# Replacements in a nanobody against a Sel1 repeat protein

The target is a Sel1 repeat family protein from Hyphomicrobiales.

Target sequence: MGRIEMNETQMMAASGGKEALYNLGMMYCIGRDVEIDLVSAHKWLNLAALRGNTDAKAARCEISAEMSPEEIAEAQRQARSWLQLH

Starting nanobody, numbered sequentially along the chain: QLQLVESGGGLVQAGGSMRLSCAASGTLTPKIMGWHRQAPGKQRELVARIYGSFEFYDDSVKGRFTISRDNTKNTVYLQMNSLKVEDTAVYYCAAYVRQKVDGPGVYIQYWGQGTQVTVSS

Folding the sequences together gives this model.
């Protein structure tokens, strides 16, 4: 079952729902069924926060303290890229 | 440098409760701490993890186990309630320290020596 759930979560993220985006960010933040990846976490939490998820705003702030400026910039680039396609 | 010392394990009857503790000492302050377990003949599996204000639980322990952390003592706890025979395992404390790099971060994983939890029916 391992990484099969990524497909369902990616499909939920494609819908653009703020709760789905938040859940995807948290999967990367805590390492649920994926390796911990703060760049991906920040990207999805940023998108969730932009759509109005207040828990995502708080989570993004918390993980940013552990990230370098280069990592945050990369996460922001990935979020912008996603928004252009969705 | 980080050392993890578990305590609190032992023998308990099914339906009972137990609290595990893991004290972290050294010059590093891990952001992520958690618990894994390994039952006889099985692979080590994640039980619960805490990152700041965020908690994760394996489905098999959800509602029965609670992870918490005391940052002033750099100690993580696992409160285990409604214990079942299948919870019998060696429980390992784990901590993750982030190595600062350009690009994706890298975590260095630290383990304790483990503490036995035995649940008798």
């Amino acid at each position: 079952m391992g990484r099969i759930e990524m497909n369902e979560t990616q499909m939920m993220a494609a819908s653009g729902g703020k709760e789905a985006l938040y859940n995807l960010g948290m999967m990367y933040c805590i390492g649920r069924d994926v390796e911990i990846d703060l760049v991906s976490a920040h990207k999805w939490l940023n998108l969730a926060a932009l759509r109005g998820n207040t828990d995502a705003k708080a989570a993004r702030c918390e993980i940013s303290a552990e990230m370098s400026p280069e990592e945050i910039a990369e996460a922001q680039r990935q979020a912008r890229s996603w928004l252009q396609l969705h | 440098q980080l050392q993890l010392v578990e305590s609190g394990g032992g023998l308990v009857q099914a339906g009972g409760s137990m609290r595990l503790s893991c004290a972290a000492s050294g010059t590093l302050t891990p952001k992520i701490m958690g618990w894994h377990r390994q039952a006889p003949g099985k692979q080590r599996e994640l039980v619960a993890r805490i990152y700041g204000s965020f908690e994760f639980y394996d489905d098999s322990v959800k509602g029965r186990f609670t992870i918490s952390r005391d940052n002033t003592k750099n100690t993580v706890y696992l409160q285990m309630n409604s214990l079942k025979v299948e919870d019998t395992a060696v429980y390992y404390c784990a901590a993750y320290v982030r190595q600062k790099v350009d690009g994706p971060g890298v975590y260095i994983q630290y383990w304790g020596q483990g503490t036995q939890v035995t649940v008798s029916s």

Every structure and binding outcome here comes from computation, and none has been measured.

## Y107W

Does Y107W reduce how well the binder holds the target?

Prediction: No, the hold is about the same. In the binder's CDR3 loop, Y107 rests against target I36. The larger tryptophan also reaches target L38, without evident benefit. The starting design remains the current lead.

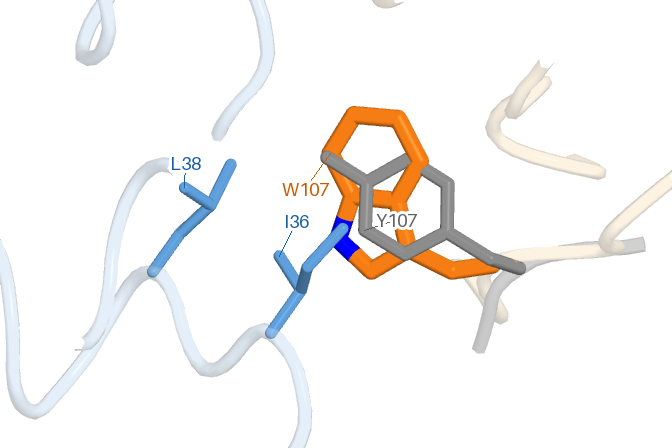
Y107W beside target I36 and L38, with the old side chain gray, the new one orange and target residues blue. Throughout, dashed lines are the polar contacts of just the one model drawn; only those that persist from model to model count as bonds in the text.

## D102R

Is D102R deleterious to binding?

Prediction: No, it is neutral. Neither side chain at this CDR3 position keeps a steady contact with the target, which may be why reversing the charge matters little. D102 stays.

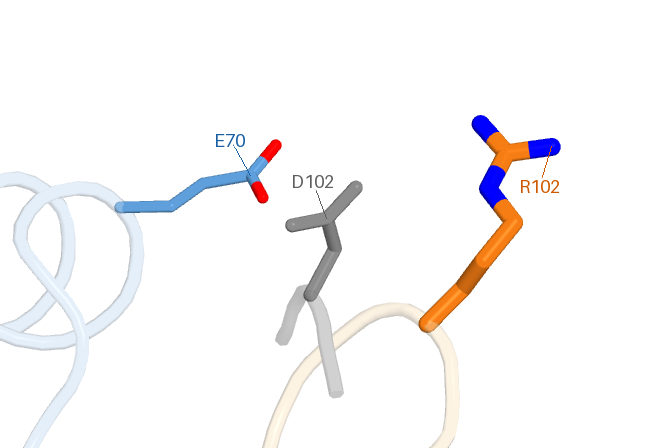
D102R, shown with target E70.

## G52L

If the current lead acquires G52L, which way does binding move?

Prediction: Upward, most likely. In CDR2, glycine only grazes target E62, whereas leucine lies against target E62, I63 and E66, probably filling vacant space with nonpolar bulk. Binder F54 also gains target I63, although binder K31, Y51 and R98 lose their packing on target E66, I63 and L38, respectively. G52L is carried forward.

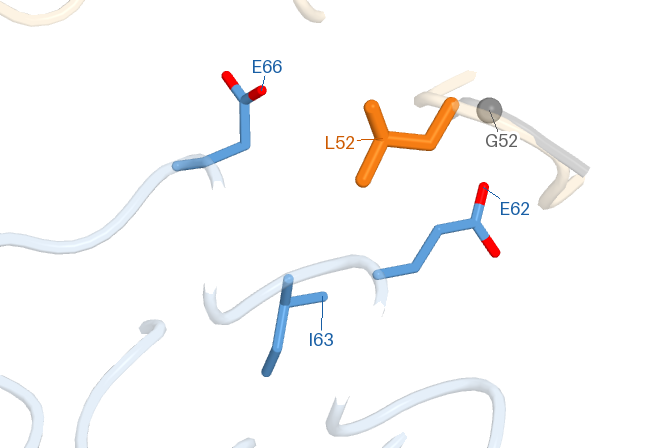
G52L with target E62, I63 and E66.

## Y107W alongside L52

With L52 in place, does Y107W loosen the binder's hold?

Prediction: No, the hold becomes firmer. Tryptophan again keeps tyrosine's contact with target I36 and adds L38. These contacts do not explain why it helps only now, but a replacement's value can depend on the surrounding sequence. This variant becomes the current lead.

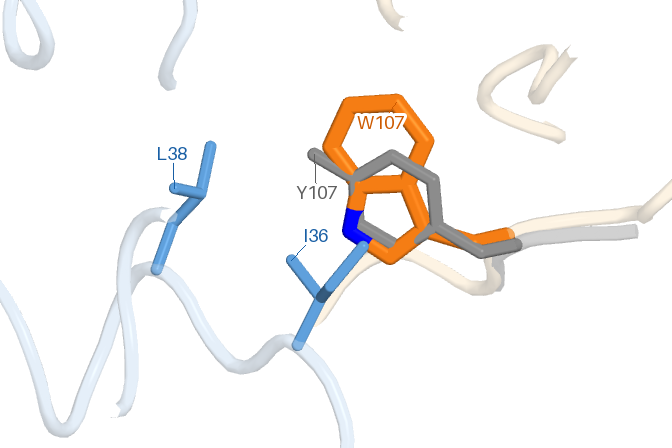
Y107W beside target I36 and L38.

## Y51R

Is Y51R harmful to binding?

Prediction: Yes, severely. The CDR2 tyrosine only brushes target C29, I30, L38 and E66. Arginine forms a salt bridge with E66, but binder K31 loses its own bridge to that residue, and binder L52 loses target I63 and E66. The new charge pair seems to come at its neighbors' expense. Y51 stays.

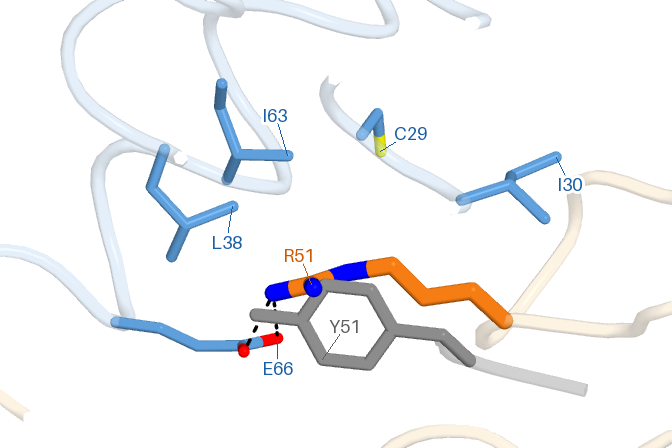
Y51R among target C29, I30, L38, I63 and E66.

## G103R

Suppose the current lead takes on G103R: where does binding go?

Prediction: Probably nowhere. Like glycine, arginine at this CDR3 position scarcely meets target E71. Binder P104 gains packing against E71 while binder G105 loses its backbone hydrogen bond to it, perhaps an even trade. G103 stays.

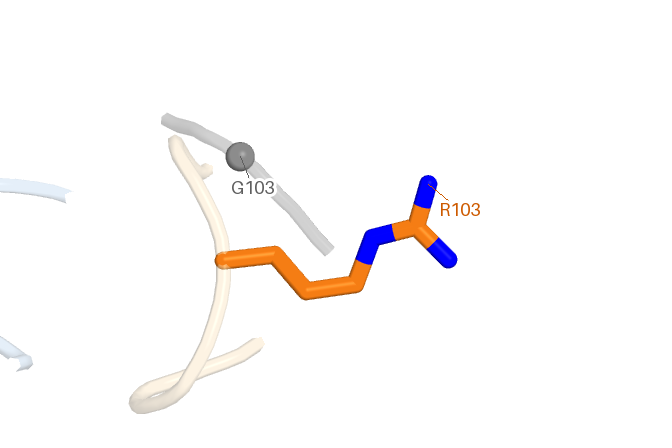
G103R, with no target residue near enough to draw.

## F54H

Does F54H weaken the binder's grip?

Prediction: Yes, greatly. In CDR2, phenylalanine nestles among target M26, C29, A59, E62 and I63, a mostly nonpolar patch. Histidine hydrogen-bonds to E62 but packs only against M26 and A59. Binder L52 also loses target I63 and E66, and binder S53 loses its backbone hydrogen bond to E62. The smaller, more polar ring appears to fit poorly, and F54 stays.

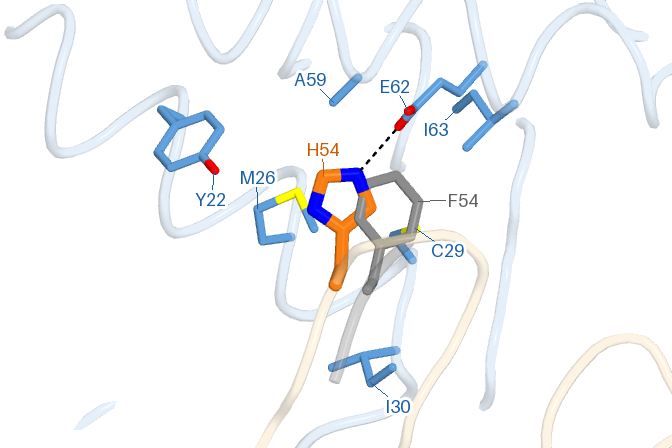
F54H with target residues including M26, C29, A59, E62 and I63.

## D102G

Is D102G detrimental to binding?

Prediction: No, it is neutral. Glycine, like aspartate, makes no lasting target contact, suggesting that the interface does not rely on this side chain. The current lead is unchanged.

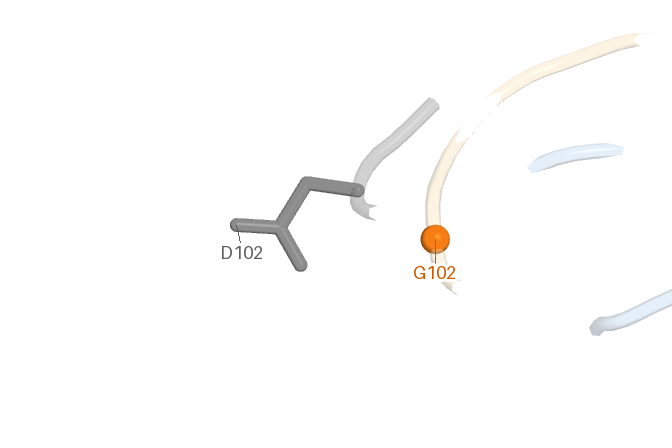
D102G, with no target residue close enough to show.

## K100L

Were the current lead to gain K100L, how would binding shift?

Prediction: It most likely stays flat. This CDR3 position has no stable target contact as lysine or leucine, so the added nonpolar surface apparently finds no partner. K100 stays.

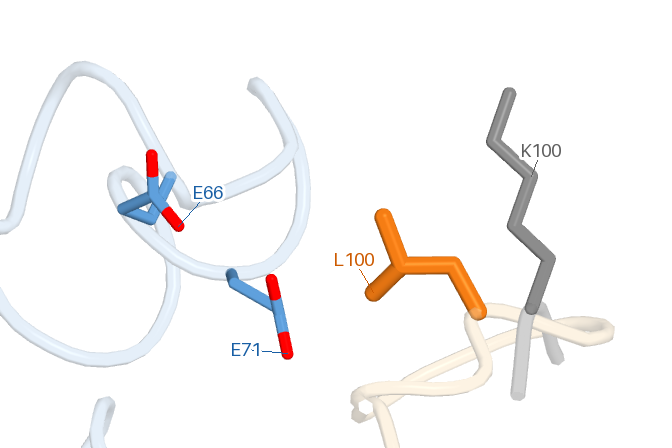
K100L, shown with target E66 and E71.

## P104F

Does P104F reduce the binder's hold?

Prediction: No, the hold tightens. In CDR3, proline only skims target E71. Phenylalanine spreads across target V39, E70, E71 and E74, and the backbone of binder G103 gains a hydrogen bond to target S68. The ring plausibly covers both the valine and the glutamates' carbon stems, since even charged residues offer some nonpolar surface. P104F is carried forward.

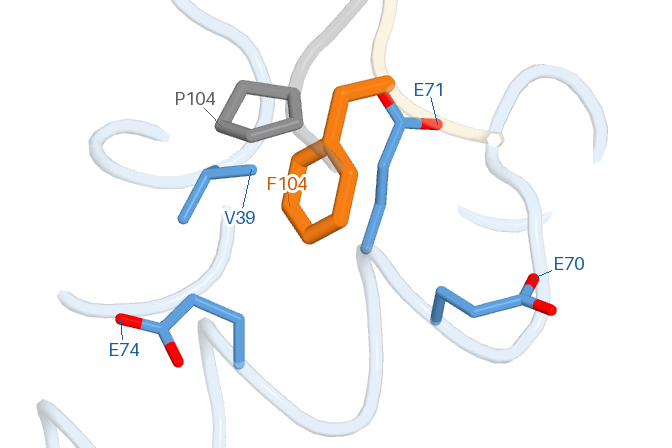
P104F with target V39, E70, E71 and E74.

## S53R

Is S53R deleterious to binding?

Prediction: Yes, it is deleterious. This CDR2 serine hydrogen-bonds to target E62 through both backbone and side chain. Arginine exchanges those bonds for packing and a salt bridge with the same residue. Serine's compact pairing may be worth more than a charge on a long, flexible arm. S53 stays.

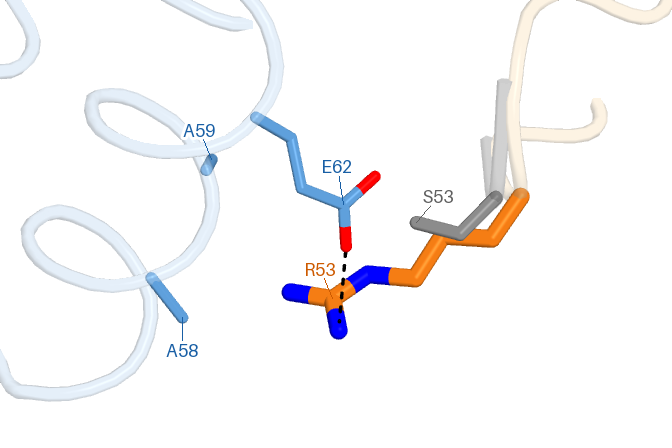
S53R beside target A58, A59 and E62.

## I32A+Y96H

If the current lead acquires I32A+Y96H, which way does binding move?

Prediction: Upward, most likely. In CDR1, I32 rests on target I36, which alanine hardly reaches. In CDR3, H96 settles against I36, where Y96 has no steady target contact. The contact thus passes between loops, though neither replacement can be credited alone. Both join the current lead.

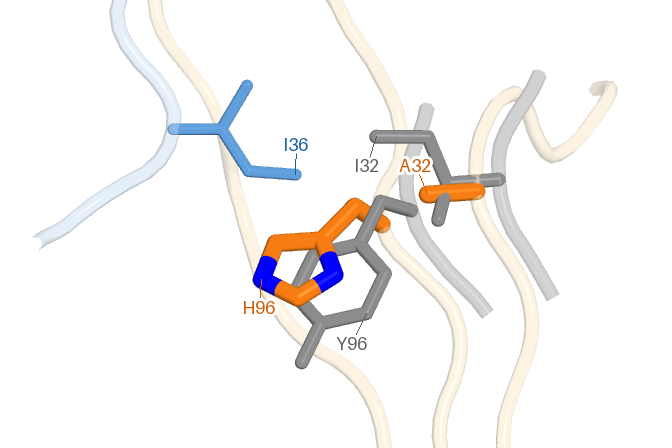
I32A+Y96H around target I36.

## W107I

Does W107I loosen the binder's grip?

Prediction: Yes, the grip weakens. Tryptophan spans target I36 and L38, while isoleucine only grazes I36. Both are hydrophobic, so reach and breadth seem to matter here. W107 stays.

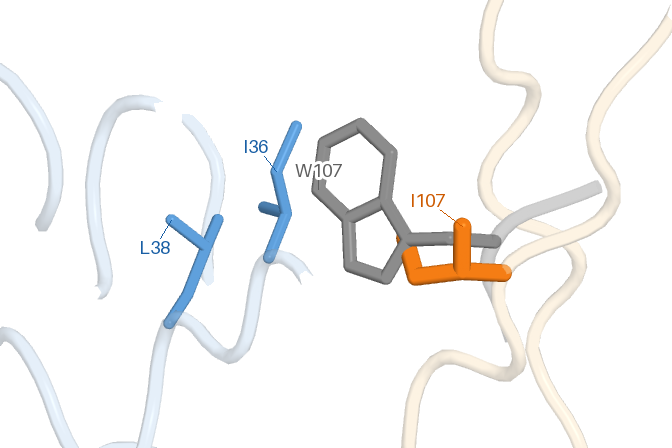
W107I beside target I36 and L38.

## F56Y

Is F56Y harmful to binding?

Prediction: No, it is neutral. Either ring at this CDR2 position lies against target I30 and R32, and the added hydroxyl appears to be tolerated without contributing. F56 stays.

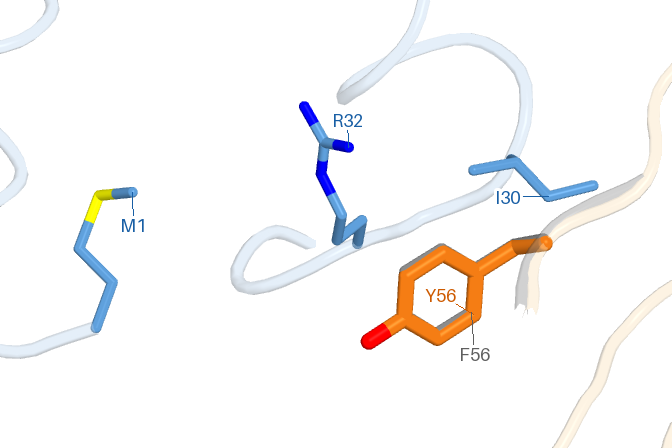
F56Y with target M1, I30 and R32.

## F54E

Suppose the current lead takes on F54E: where does binding go?

Prediction: Sharply downward. Of phenylalanine's packing partners, glutamate keeps only target M26, and it brings a negative charge close to target E62. Lost nonpolar contact and repulsion probably both contribute. Binder Y51 gains target C29 without making up the loss. F54 stays.

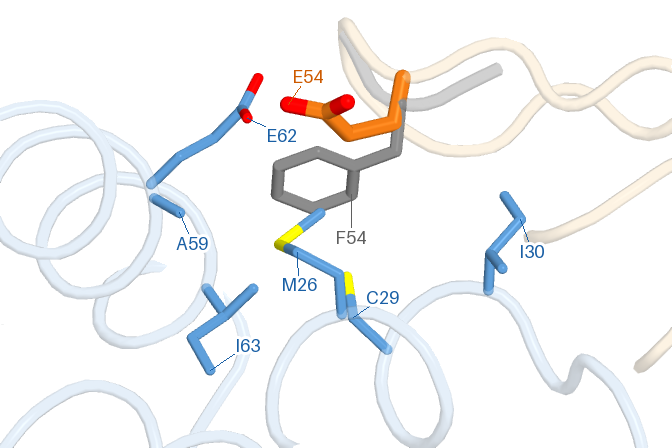
F54E among target M26, C29, I30, A59, E62 and I63.

## F54Y

Does F54Y reduce how well the binder holds on?

Prediction: Yes, the hold is reduced. Tyrosine keeps target M26, A59 and E62 and adds a hydrogen bond to E62, but loses C29 and I63, while binder Y51 picks up C29. The setback is smaller than with histidine or glutamate, yet it suggests that this patch disfavors even an added hydroxyl. F54 stays.

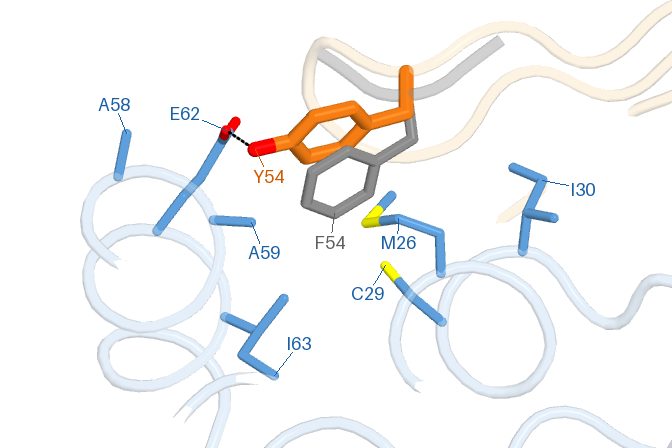
F54Y with target residues including M26, C29, A59, E62 and I63.

## D58W

Is D58W detrimental to binding?

Prediction: No, it is neutral. Neither aspartate nor tryptophan at this CDR2 position engages the target consistently, so the large ring presumably has little to cover. D58 stays.

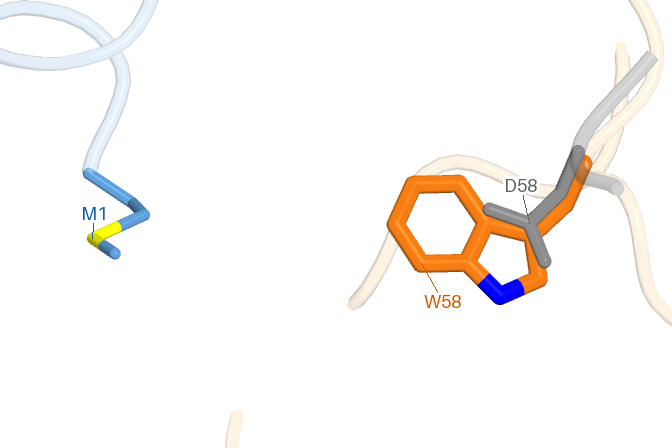
D58W, shown with target M1.

## G103Q

Were the current lead to gain G103Q, how would binding shift?

Prediction: It probably stays level. Glutamine preserves glycine's backbone hydrogen bond to target S68 and adds packing against target E70. Binder R98 meanwhile loses target L38, which may offset the gain. G103 stays.

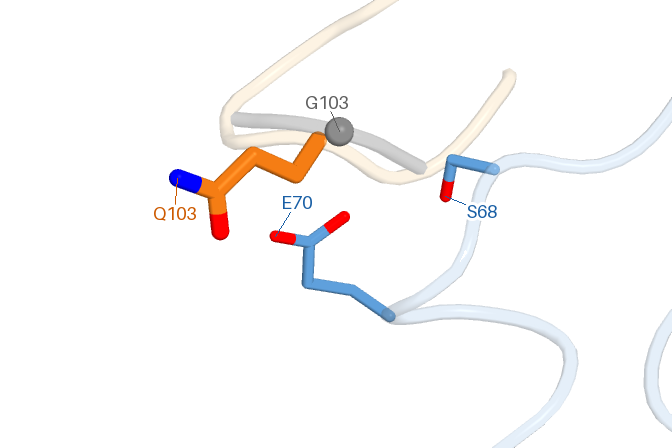
G103Q beside target S68 and E70.

## What this target wants from a binder

The best design overall carries I32A+G52L+Y96H+P104F+Y107W and is predicted to bind far better than the start, with a confidently modelled interface.

Final sequence: QLQLVESGGGLVQAGGSMRLSCAASGTLTPKAMGWHRQAPGKQRELVARIYLSFEFYDDSVKGRFTISRDNTKNTVYLQMNSLKVEDTAVYYCAAHVRQKVDGFGVWIQYWGQGTQVTVSS

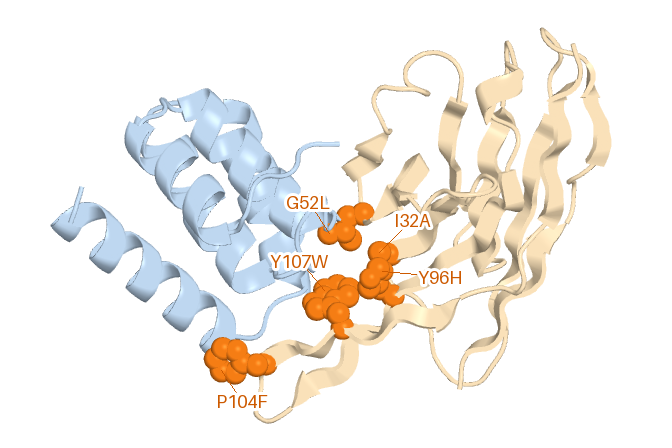
The whole final complex, with the target pale blue, the binder pale orange and side chains that differ from the start as orange spheres.

In CDR2, the predictions favor nonpolar side chains fitted against the target's helices: phenylalanine at 54 for the patch around target M26, C29, A59 and I63, and leucine at 52 beside it. Serine suits 53, where it hydrogen-bonds to target E62, and either phenylalanine or tyrosine serves at 56.

In CDR3, they favor broad aromatic rings, with F104 over target V39 and the nearby glutamates, and W107 across target I36 and L38 once L52 is present. Binder A32 and H96 are favored as a pair. Polar contacts complete the modelled interface: binder K31 and Y51 engage target E66, binder R98 and the G105 backbone engage target E71, and binder R49 bonds to the backbone of target I30 and G31.

The predictions argue against polar or charged replacements at binder position 54, shrinking 107 to isoleucine, and arginine at 51 or 53, where a new salt bridge displaces existing contacts. The replacements tried at binder positions 58, 100, 102 and 103 leave expected binding about the same.